# Fitting a helical minibinder to a charged repeat-protein surface

The site on this pentapeptide repeat-containing protein is lined with arginines, carboxylates, histidines and small hydroxyl-bearing residues, with little conventional hydrophobic surface. Water solvates such groups well, so a binder has to compensate for the water it displaces. The chemical problem is to pair charges and hydrogen bonds while also fitting closely against a row of strands and their adjoining loops.

Target sequence: MEIAAPQLPPEPVQPSDPALLFRSGEVDDAAFRAADFSGLCCEHLSIRSSRFSGCSLAGAQLSHVQCSDVLFRNCDLSNADFSGCSLHRVRFVDCRLSGANFAETTARHLTVERCKGEYLNLSFSRFRAARFAASRLNGASFSDCRFEQTEFTSCDLSQSEFFGTRLCGLSLADSEIHGLRVREIGSFELKGLKISALQVVELARLLGVEIEP

Starting minibinder, 92 residues: MREVVEELFSLPPEEARRKLVDIAWRLFNNIDEDAGALLHDALVFLYLRGDEDAEGVFEKALKRYEKKTGKKVDAEELKRVIEEVIREELER

The predicted pose of the binder on its target:
Amino acid sequence: MEIAAPQLPPEPVQPSDPALLFRSGEVDDAAFRAADFSGLCCEHLSIRSSRFSGCSLAGAQLSHVQCSDVLFRNCDLSNADFSGCSLHRVRFVDCRLSGANFAETTARHLTVERCKGEYLNLSFSRFRAARFAASRLNGASFSDCRFEQTEFTSCDLSQSEFFGTRLCGLSLADSEIHGLRVREIGSFELKGLKISALQVVELARLLGVEIEP
Amino acid sequence: MREVVEELFSLPPEEARRKLVDIAWRLFNNIDEDAGALLHDALVFLYLRGDEDAEGVFEKALKRYEKKTGKKVDAEELKRVIEEVIREELER
Repeated sequence: MEIAAPQLPPEPVQPSDPALLFRSGEVDDAAFRAADFSGLCCEHLSIRSSRFSGCSLAGAQLSHVQCSDVLFRNCDLSNADFSGCSLHRVRFVDCRLSGANFAETTARHLTVERCKGEYLNLSFSRFRAARFAASRLNGASFSDCRFEQTEFTSCDLSQSEFFGTRLCGLSLADSEIHGLRVREIGSFELKGLKISALQVVELARLLGVEIEP
Repeated sequence: MREVVEELFSLPPEEARRKLVDIAWRLFNNIDEDAGALLHDALVFLYLRGDEDAEGVFEKALKRYEKKTGKKVDAEELKRVIEEVIREELER
């Protein structure tokens, strides 16, 4: 599976007033280092061909933010509101995404790698060419999602939610799935899901059985 | 263009947001990924502002696409495709 990398400028602009640039609504060809956007509210924001290194967007209210060719590295986006966003060739690497709201997201060529995404909300989202790798996604919501060409590797998906999401063709064999939530054992979510033999035991709890050593 | 955009944004907010997602995927599939992303960005901008010149907003998006890719776009044909996608989604 091939995931296109963000197309970033070789000589980005380094804005002297990052918050003012955000409030302008259009961020192009920029590099931000250690900038503080925490709690910032923007009615409309488009971020293009830009990178964020060591920045805080914690609690930022950026619903409908549009990201194309963006790299977030070592950033704090905890509890940020990115609902209704669009992510095209975007990478989150070594980021904190805990409690962030990414509901109703459209994503193509998305990478989430080595991130802390406890209770990350990705419900009602649609993905094509996405990779979630080496990340903590415990308690995250992937309810009512559509996955195409999407993979999870070495992720903690314990207690994560997949209500209403078809998992056909997806493999979770390399991930922790203790307490994975779907509507019921017989519902459509699990049809075609690839898991290890040991993981069958984890899903058997949906039957209400008790498992003995 | 204005008419279909205004009709889309007259829907209940939850329904409009869901249709924006479906429209995004249709734009990506019917055009190319870069054009689709920029046109969807324009549509979301119009959704959030409500009083902007729809044609002007889409023209700015097309100029951005041409600068990024070096490709020339038949603006009238592309505008017609976008309008059709929105109209079809409104009928579903």

Every complex described here is a computed model, and every outcome is a prediction drawn from such models, not a measurement.

At the start, binder helix 2 lies against the target's T106, R108, R126 and R128. Helix 3 runs from target H88 and R89 to H44 and H64, while helix 4 forms salt bridges with target E26 and D69. Each round mutates the current lead, the best binder so far, and is judged against it.

## The aromatic face of helix 2

Round 1 tests W25F. The binder's tryptophan rests against target T106, R108, R126 and R128. The variant ranks about level with the starting design and is not kept. Phenylalanine touches target T106, R126, F127 and R128. Elsewhere, binder R18 gains contacts with target E104 and F124, and binder D22 pairs with target R126. The smaller ring seems an adequate substitute here, although the added contacts bring no net advantage.

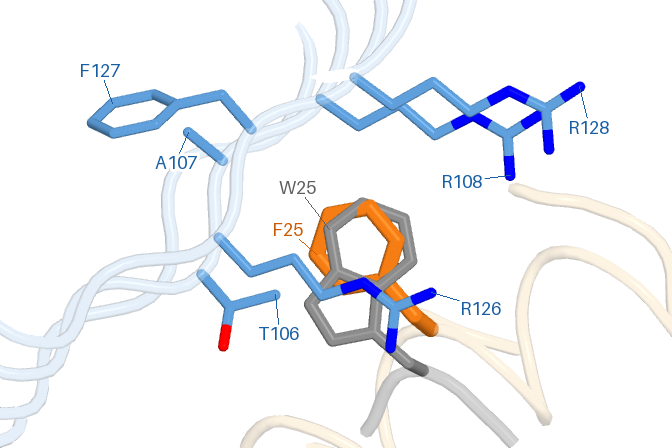
W25F beside target T106, A107, R108, R126, F127 and R128, with the old side chain in gray, the new one in orange and target residues in blue. Each close-up shows one of several predicted models, with close polar atoms joined by dashes; a bond that most other predictions lack is treated as absent in the text.

Round 2 makes F28M, replacing a ring that lies on target T106 and R108. Predicted binding is essentially unchanged, and the starting design remains the current lead. Methionine keeps only the contact with target R108, which also gains a hydrogen bond from binder N29. That bond may offset the reduced packing.

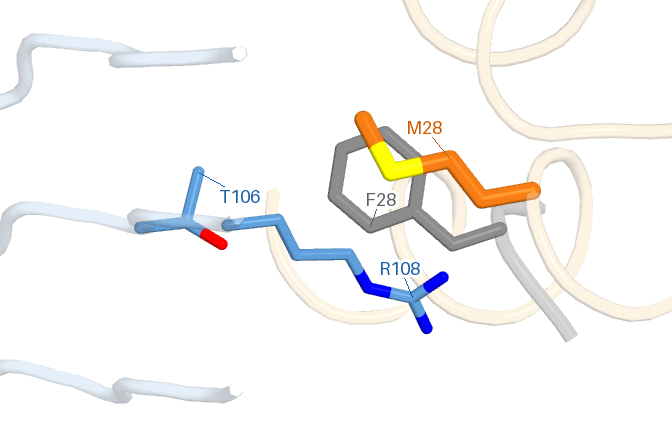
F28M with target T106 and R108.

## Along helix 3

Round 3 introduces D34F where the binder's aspartate forms a salt bridge with target R89. The variant ranks far worse and is dropped. It has no reliably modelled placement on the target, so its contacts cannot be described. A plausible cost is the exchange of the arginine's charge partner for a bulky nonpolar ring.

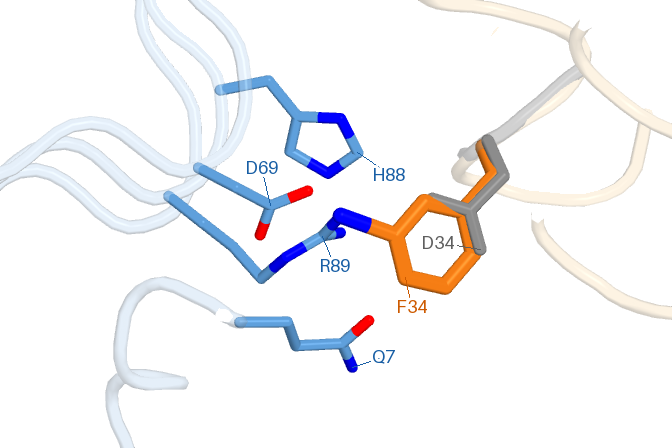
D34F among target Q7, D69, H88 and R89.

Round 4 changes the same partner of target R89 to histidine, D34H. This comes out far behind in the prediction and is also discarded, again without a dependable binding geometry. Histidine can form hydrogen bonds but normally carries no negative charge. Together, the two substitutions suggest that the position needs the charge or the compactness of aspartate, and perhaps both.

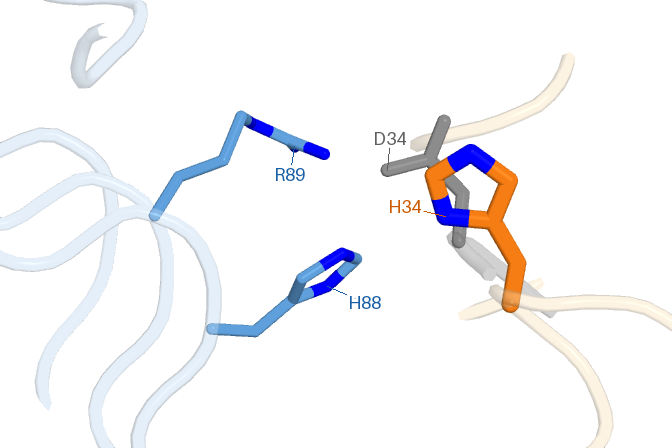
D34H next to target H88 and R89.

In round 5, L48G removes a binder side chain that nestles against target H44 and H64. Predicted binding is much weaker, so leucine stays. The arrangement of the mutant complex is uncertain. Glycine offers almost no surface to the histidine rings and also tends to destabilize helices, and either effect could contribute.

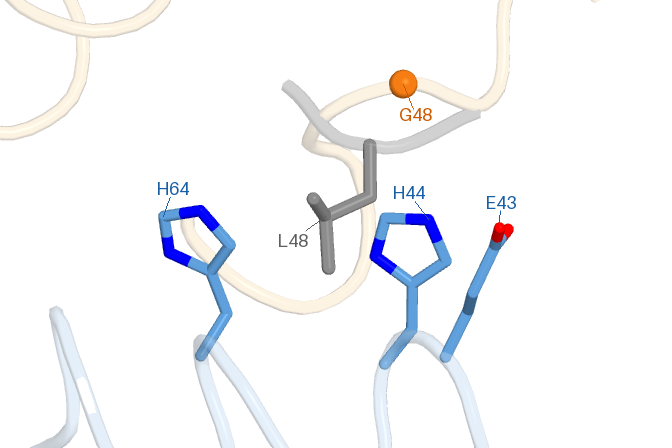
L48G with target E43, H44 and H64.

Round 6 tries A37V at an alanine that sits against target H88. The variant ranks worse and is set aside. No trustworthy pose emerges, but crowding is a reasonable inference: a methyl group lets the helix approach the histidine closely, whereas valine branches right beside the backbone.

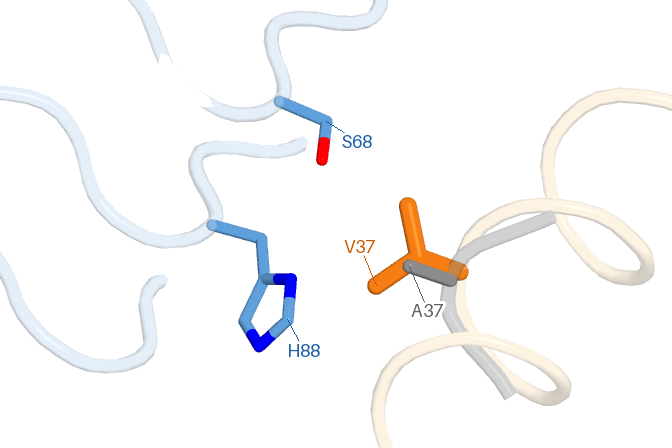
A37V near target S68 and H88.

## Around helix 2 and its neighbours

Round 7 reverses a charge with R26E, at a binder arginine that has no persistent contact with the target. The variant comes out ahead in the prediction and becomes the current lead. The glutamate has no regular partner either, but nearby contacts shift. Binder R18 pairs with target E104 and leans on target F124, binder V21 meets target E104, and binder W25 loses touch with target T106 and R108. Less positive charge on helix 2 may suit this arginine-rich region, though no direct contact establishes the cause.

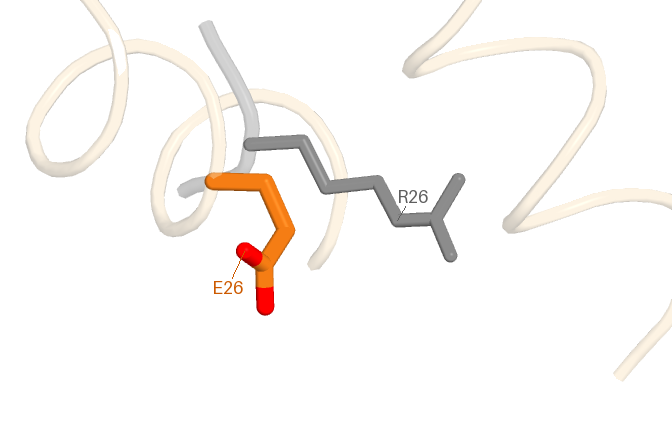
R26E on the binder, with no target residue near enough to be drawn.

Round 8 applies F28M to this new background, where the phenylalanine touches target H88, T106 and R108 and has a backbone hydrogen bond to that arginine. This time the mutation ranks worse, and it is not retained. Methionine is left lying against target R108 alone. The ring has a broader role in the current lead than it had in round 2, which may explain why replacing it now carries a cost.

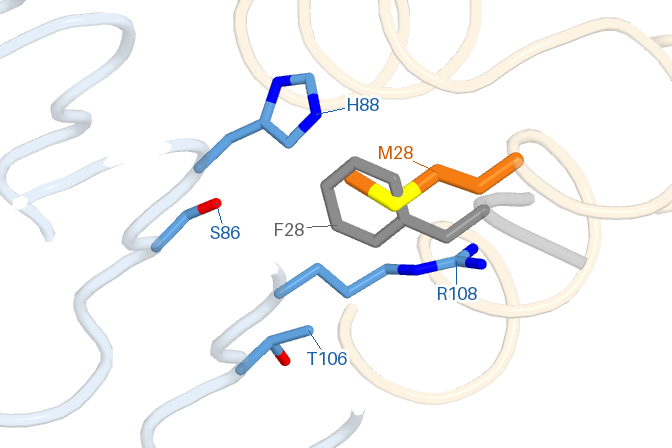
F28M amid target S86, H88, T106 and R108.

Round 9 revisits W25F, with the tryptophan now lying against target R126, F127, R128, R146 and E148. Predicted binding is far stronger, making W25F/R26E the current lead. Phenylalanine gives up target F127, reaches T106 and preserves the other contacts. The smaller ring probably settles more easily between the threonine and the long arginine side chains. Since the same mutation makes no real difference in round 1, its benefit appears to depend on R26E.

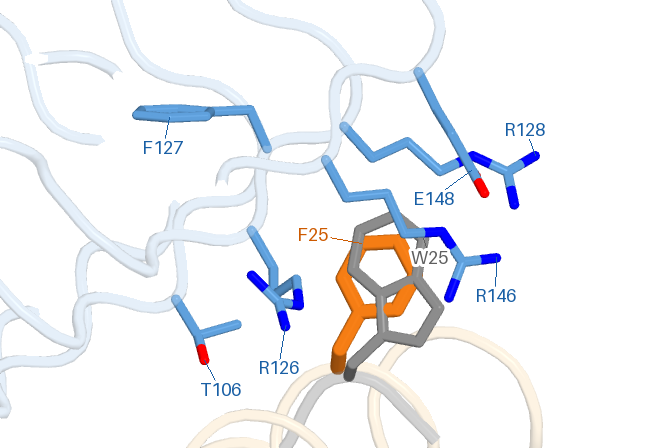
W25F surrounded by target T106, R126, F127, R128, R146 and E148.

Round 10 combines F28M/F45Y. Binder F28 spans target H88, T106 and R108, while binder F45, on helix 3, rests on target H44. The pair comes out behind in the prediction and is not carried forward. Methionine retains target H88 and the backbone hydrogen bond to R108 but loses the packing on T106 and R108; tyrosine stays on target H44. Among other shifts, binder F25 gains target F127 and binder V21 loses target R126. The result agrees with the cost of F28M in round 8, although this round cannot separate the two mutations.

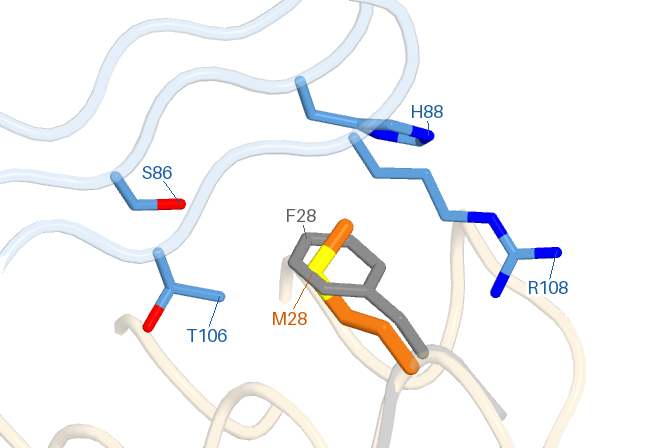
The F28M mutation of the pair, with target S86, H88, T106 and R108.

## The surface of helix 4

Round 11 shortens an acidic side chain with E55D. The binder's glutamate makes no lasting contact with the target. The variant ranks worse, leaving the current lead in place. Aspartate makes no such contact either, so the interface does not explain the result. Its lower helix propensity is one possible cause.

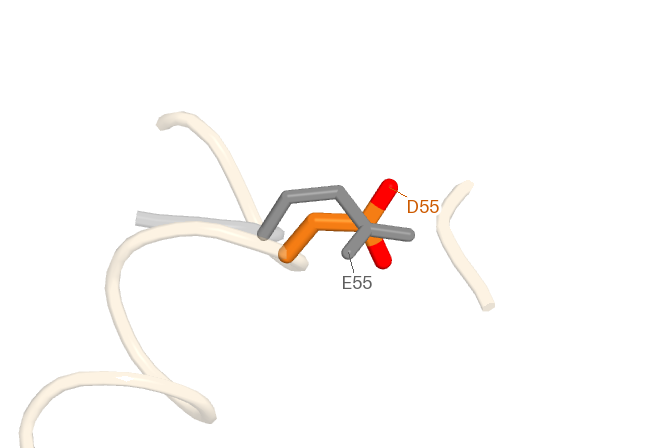
E55D on the binder, with no target residue within drawing range.

## Across the faces of helices 2 and 3

Round 12 adds a hydroxyl through F25Y, on a ring that contacts target T106, R126, R128, R146 and E148. The variant falls far behind in the prediction, and phenylalanine is kept. Tyrosine forms a hydrogen bond to target E148 and still touches R126, but it leaves T106, R128 and R146. Accommodating the hydroxyl may pull the ring out of its seat. A new hydrogen bond need not repay lost packing, especially when both partners must shed water to form it.

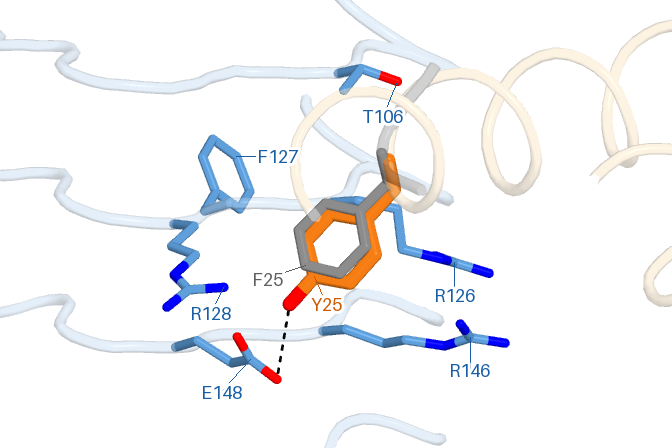
F25Y with target T106, R126, F127, R128, R146 and E148.

Round 13 makes V21H/D34H. Binder V21 lies against target E104 and R126, with a backbone hydrogen bond to target T106. Binder D34 pairs with target R89 while sitting near the like charge of target D69. Predicted binding is far weaker, and both mutations are discarded. The model cannot place this variant with any certainty. Given round 4, D34H may be enough to account for the loss, so the effect of V21H remains unknown.

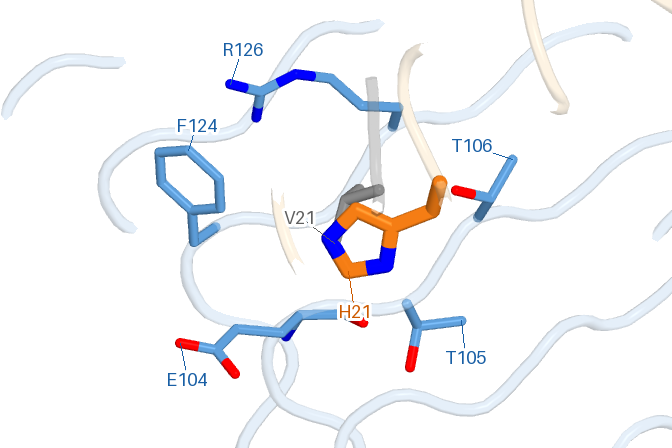
V21H, with the variant laid onto the earlier design's pose, beside target E104, T105, T106, F124 and R126.

Round 14 pairs F45Y/L48V on helix 3. Binder F45 touches target H44, and binder L48 touches target H44 and H64. The combination ranks better and takes over as the current lead. Tyrosine remains on target H44, while valine keeps H64 and exchanges H44 for E43. Binder R49 gains a salt bridge to target E43, and binder R18 adds packing against target E104. Unlike glycine, valine preserves a nonpolar contact, and its shorter reach may let the neighbouring charges meet. Neither mutation is tested alone, so the credit belongs to the pair.

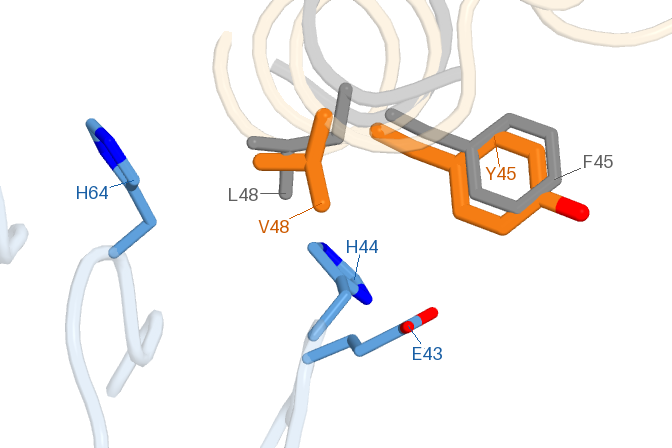
F45Y/L48V facing target E43, H44 and H64.

## The patch around target H88

Round 15 places A37T at the binder alanine adjoining target H88. The variant ranks far worse, and alanine is retained. Threonine touches the histidine and forms a hydrogen bond with it, but binder F28 loses its own contact with that ring. Both threonine and valine branch at the beta carbon, and both do worse than alanine. The likely lesson is that limited room, or helix stability, matters more here than an extra polar bond.

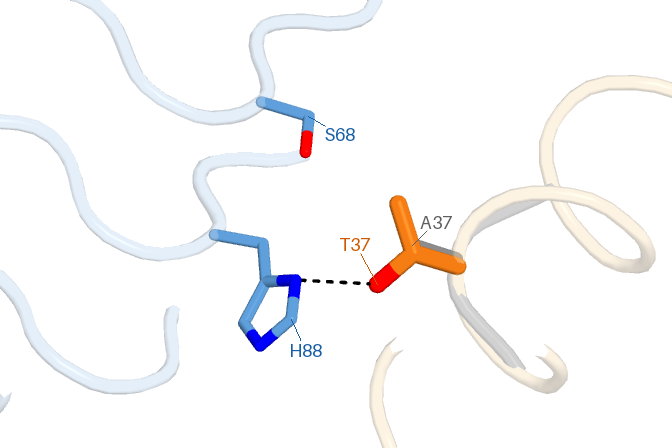
A37T alongside target S68 and H88.

Round 16 substitutes an amide, F28Q, for the ring covering target H88, T106 and R108. Predicted binding is much weaker, and the current lead stands. Only the backbone hydrogen bond to target R108 survives at this position. Binder F25 picks up target F127 and R128, but losses spread across the interface: binder R17 leaves target H64, binder H40 loses its hydrogen bond to target Q66, and binder R64 its salt bridge to target D28. Like methionine, flexible glutamine seems unable to reproduce the ring's broad, flat surface, and its polarity may add to the cost.

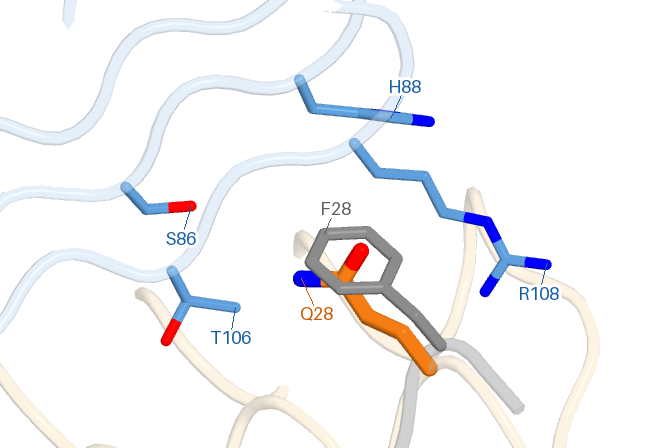
F28Q with target S86, H88, T106 and R108.

## The interface as a whole

The best design is the lead from round 14, which carries W25F/R26E/F45Y/L48V. It ranks far better than the starting design, and its interface is modelled with confidence.

Final sequence: MREVVEELFSLPPEEARRKLVDIAFELFNNIDEDAGALLHDALVYLYVRGDEDAEGVFEKALKRYEKKTGKKVDAEELKRVIEEVIREELER

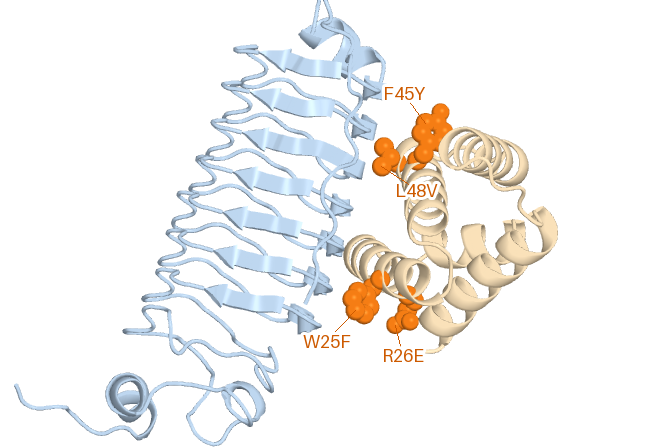
The whole final complex, with the target in pale blue, the binder in pale orange and the side chains that differ from the start as orange spheres.

On binder helix 2, the predictions favor plain aromatic rings, even against so polar a target. Phenylalanine at position 25 lies on target T106, R126, R146 and E148, and phenylalanine at 28 covers target H88, T106 and R108. Glutamate is preferred to arginine at binder position 26, and the advantage of phenylalanine over tryptophan at 25 appears only alongside it.

On binder helix 3, they favor aspartate at 34 opposite target R89, a small alanine at 37 against target H88, and tyrosine at 45 together with valine at 48 beside target E43, H44 and H64. Charge pairs surround these contacts in the model: binder R17 and R18 with target E104, binder D22 with target R126, binder E33 with target R108, binder D41 with target R48, and binder R49, R64 and K68 with target carboxylates. Their individual worth is untested.

The predictions disfavor neutral rings at binder position 34, beta branching at 37, glycine at 48, tyrosine at 25 and, once R26E is present, flexible replacements for the ring at 28. Even away from the interface, glutamate fares better than aspartate at 55. Overall, they favor a binder that keeps its charges paired and its rings seated, without trading close packing for an additional hydrogen bond.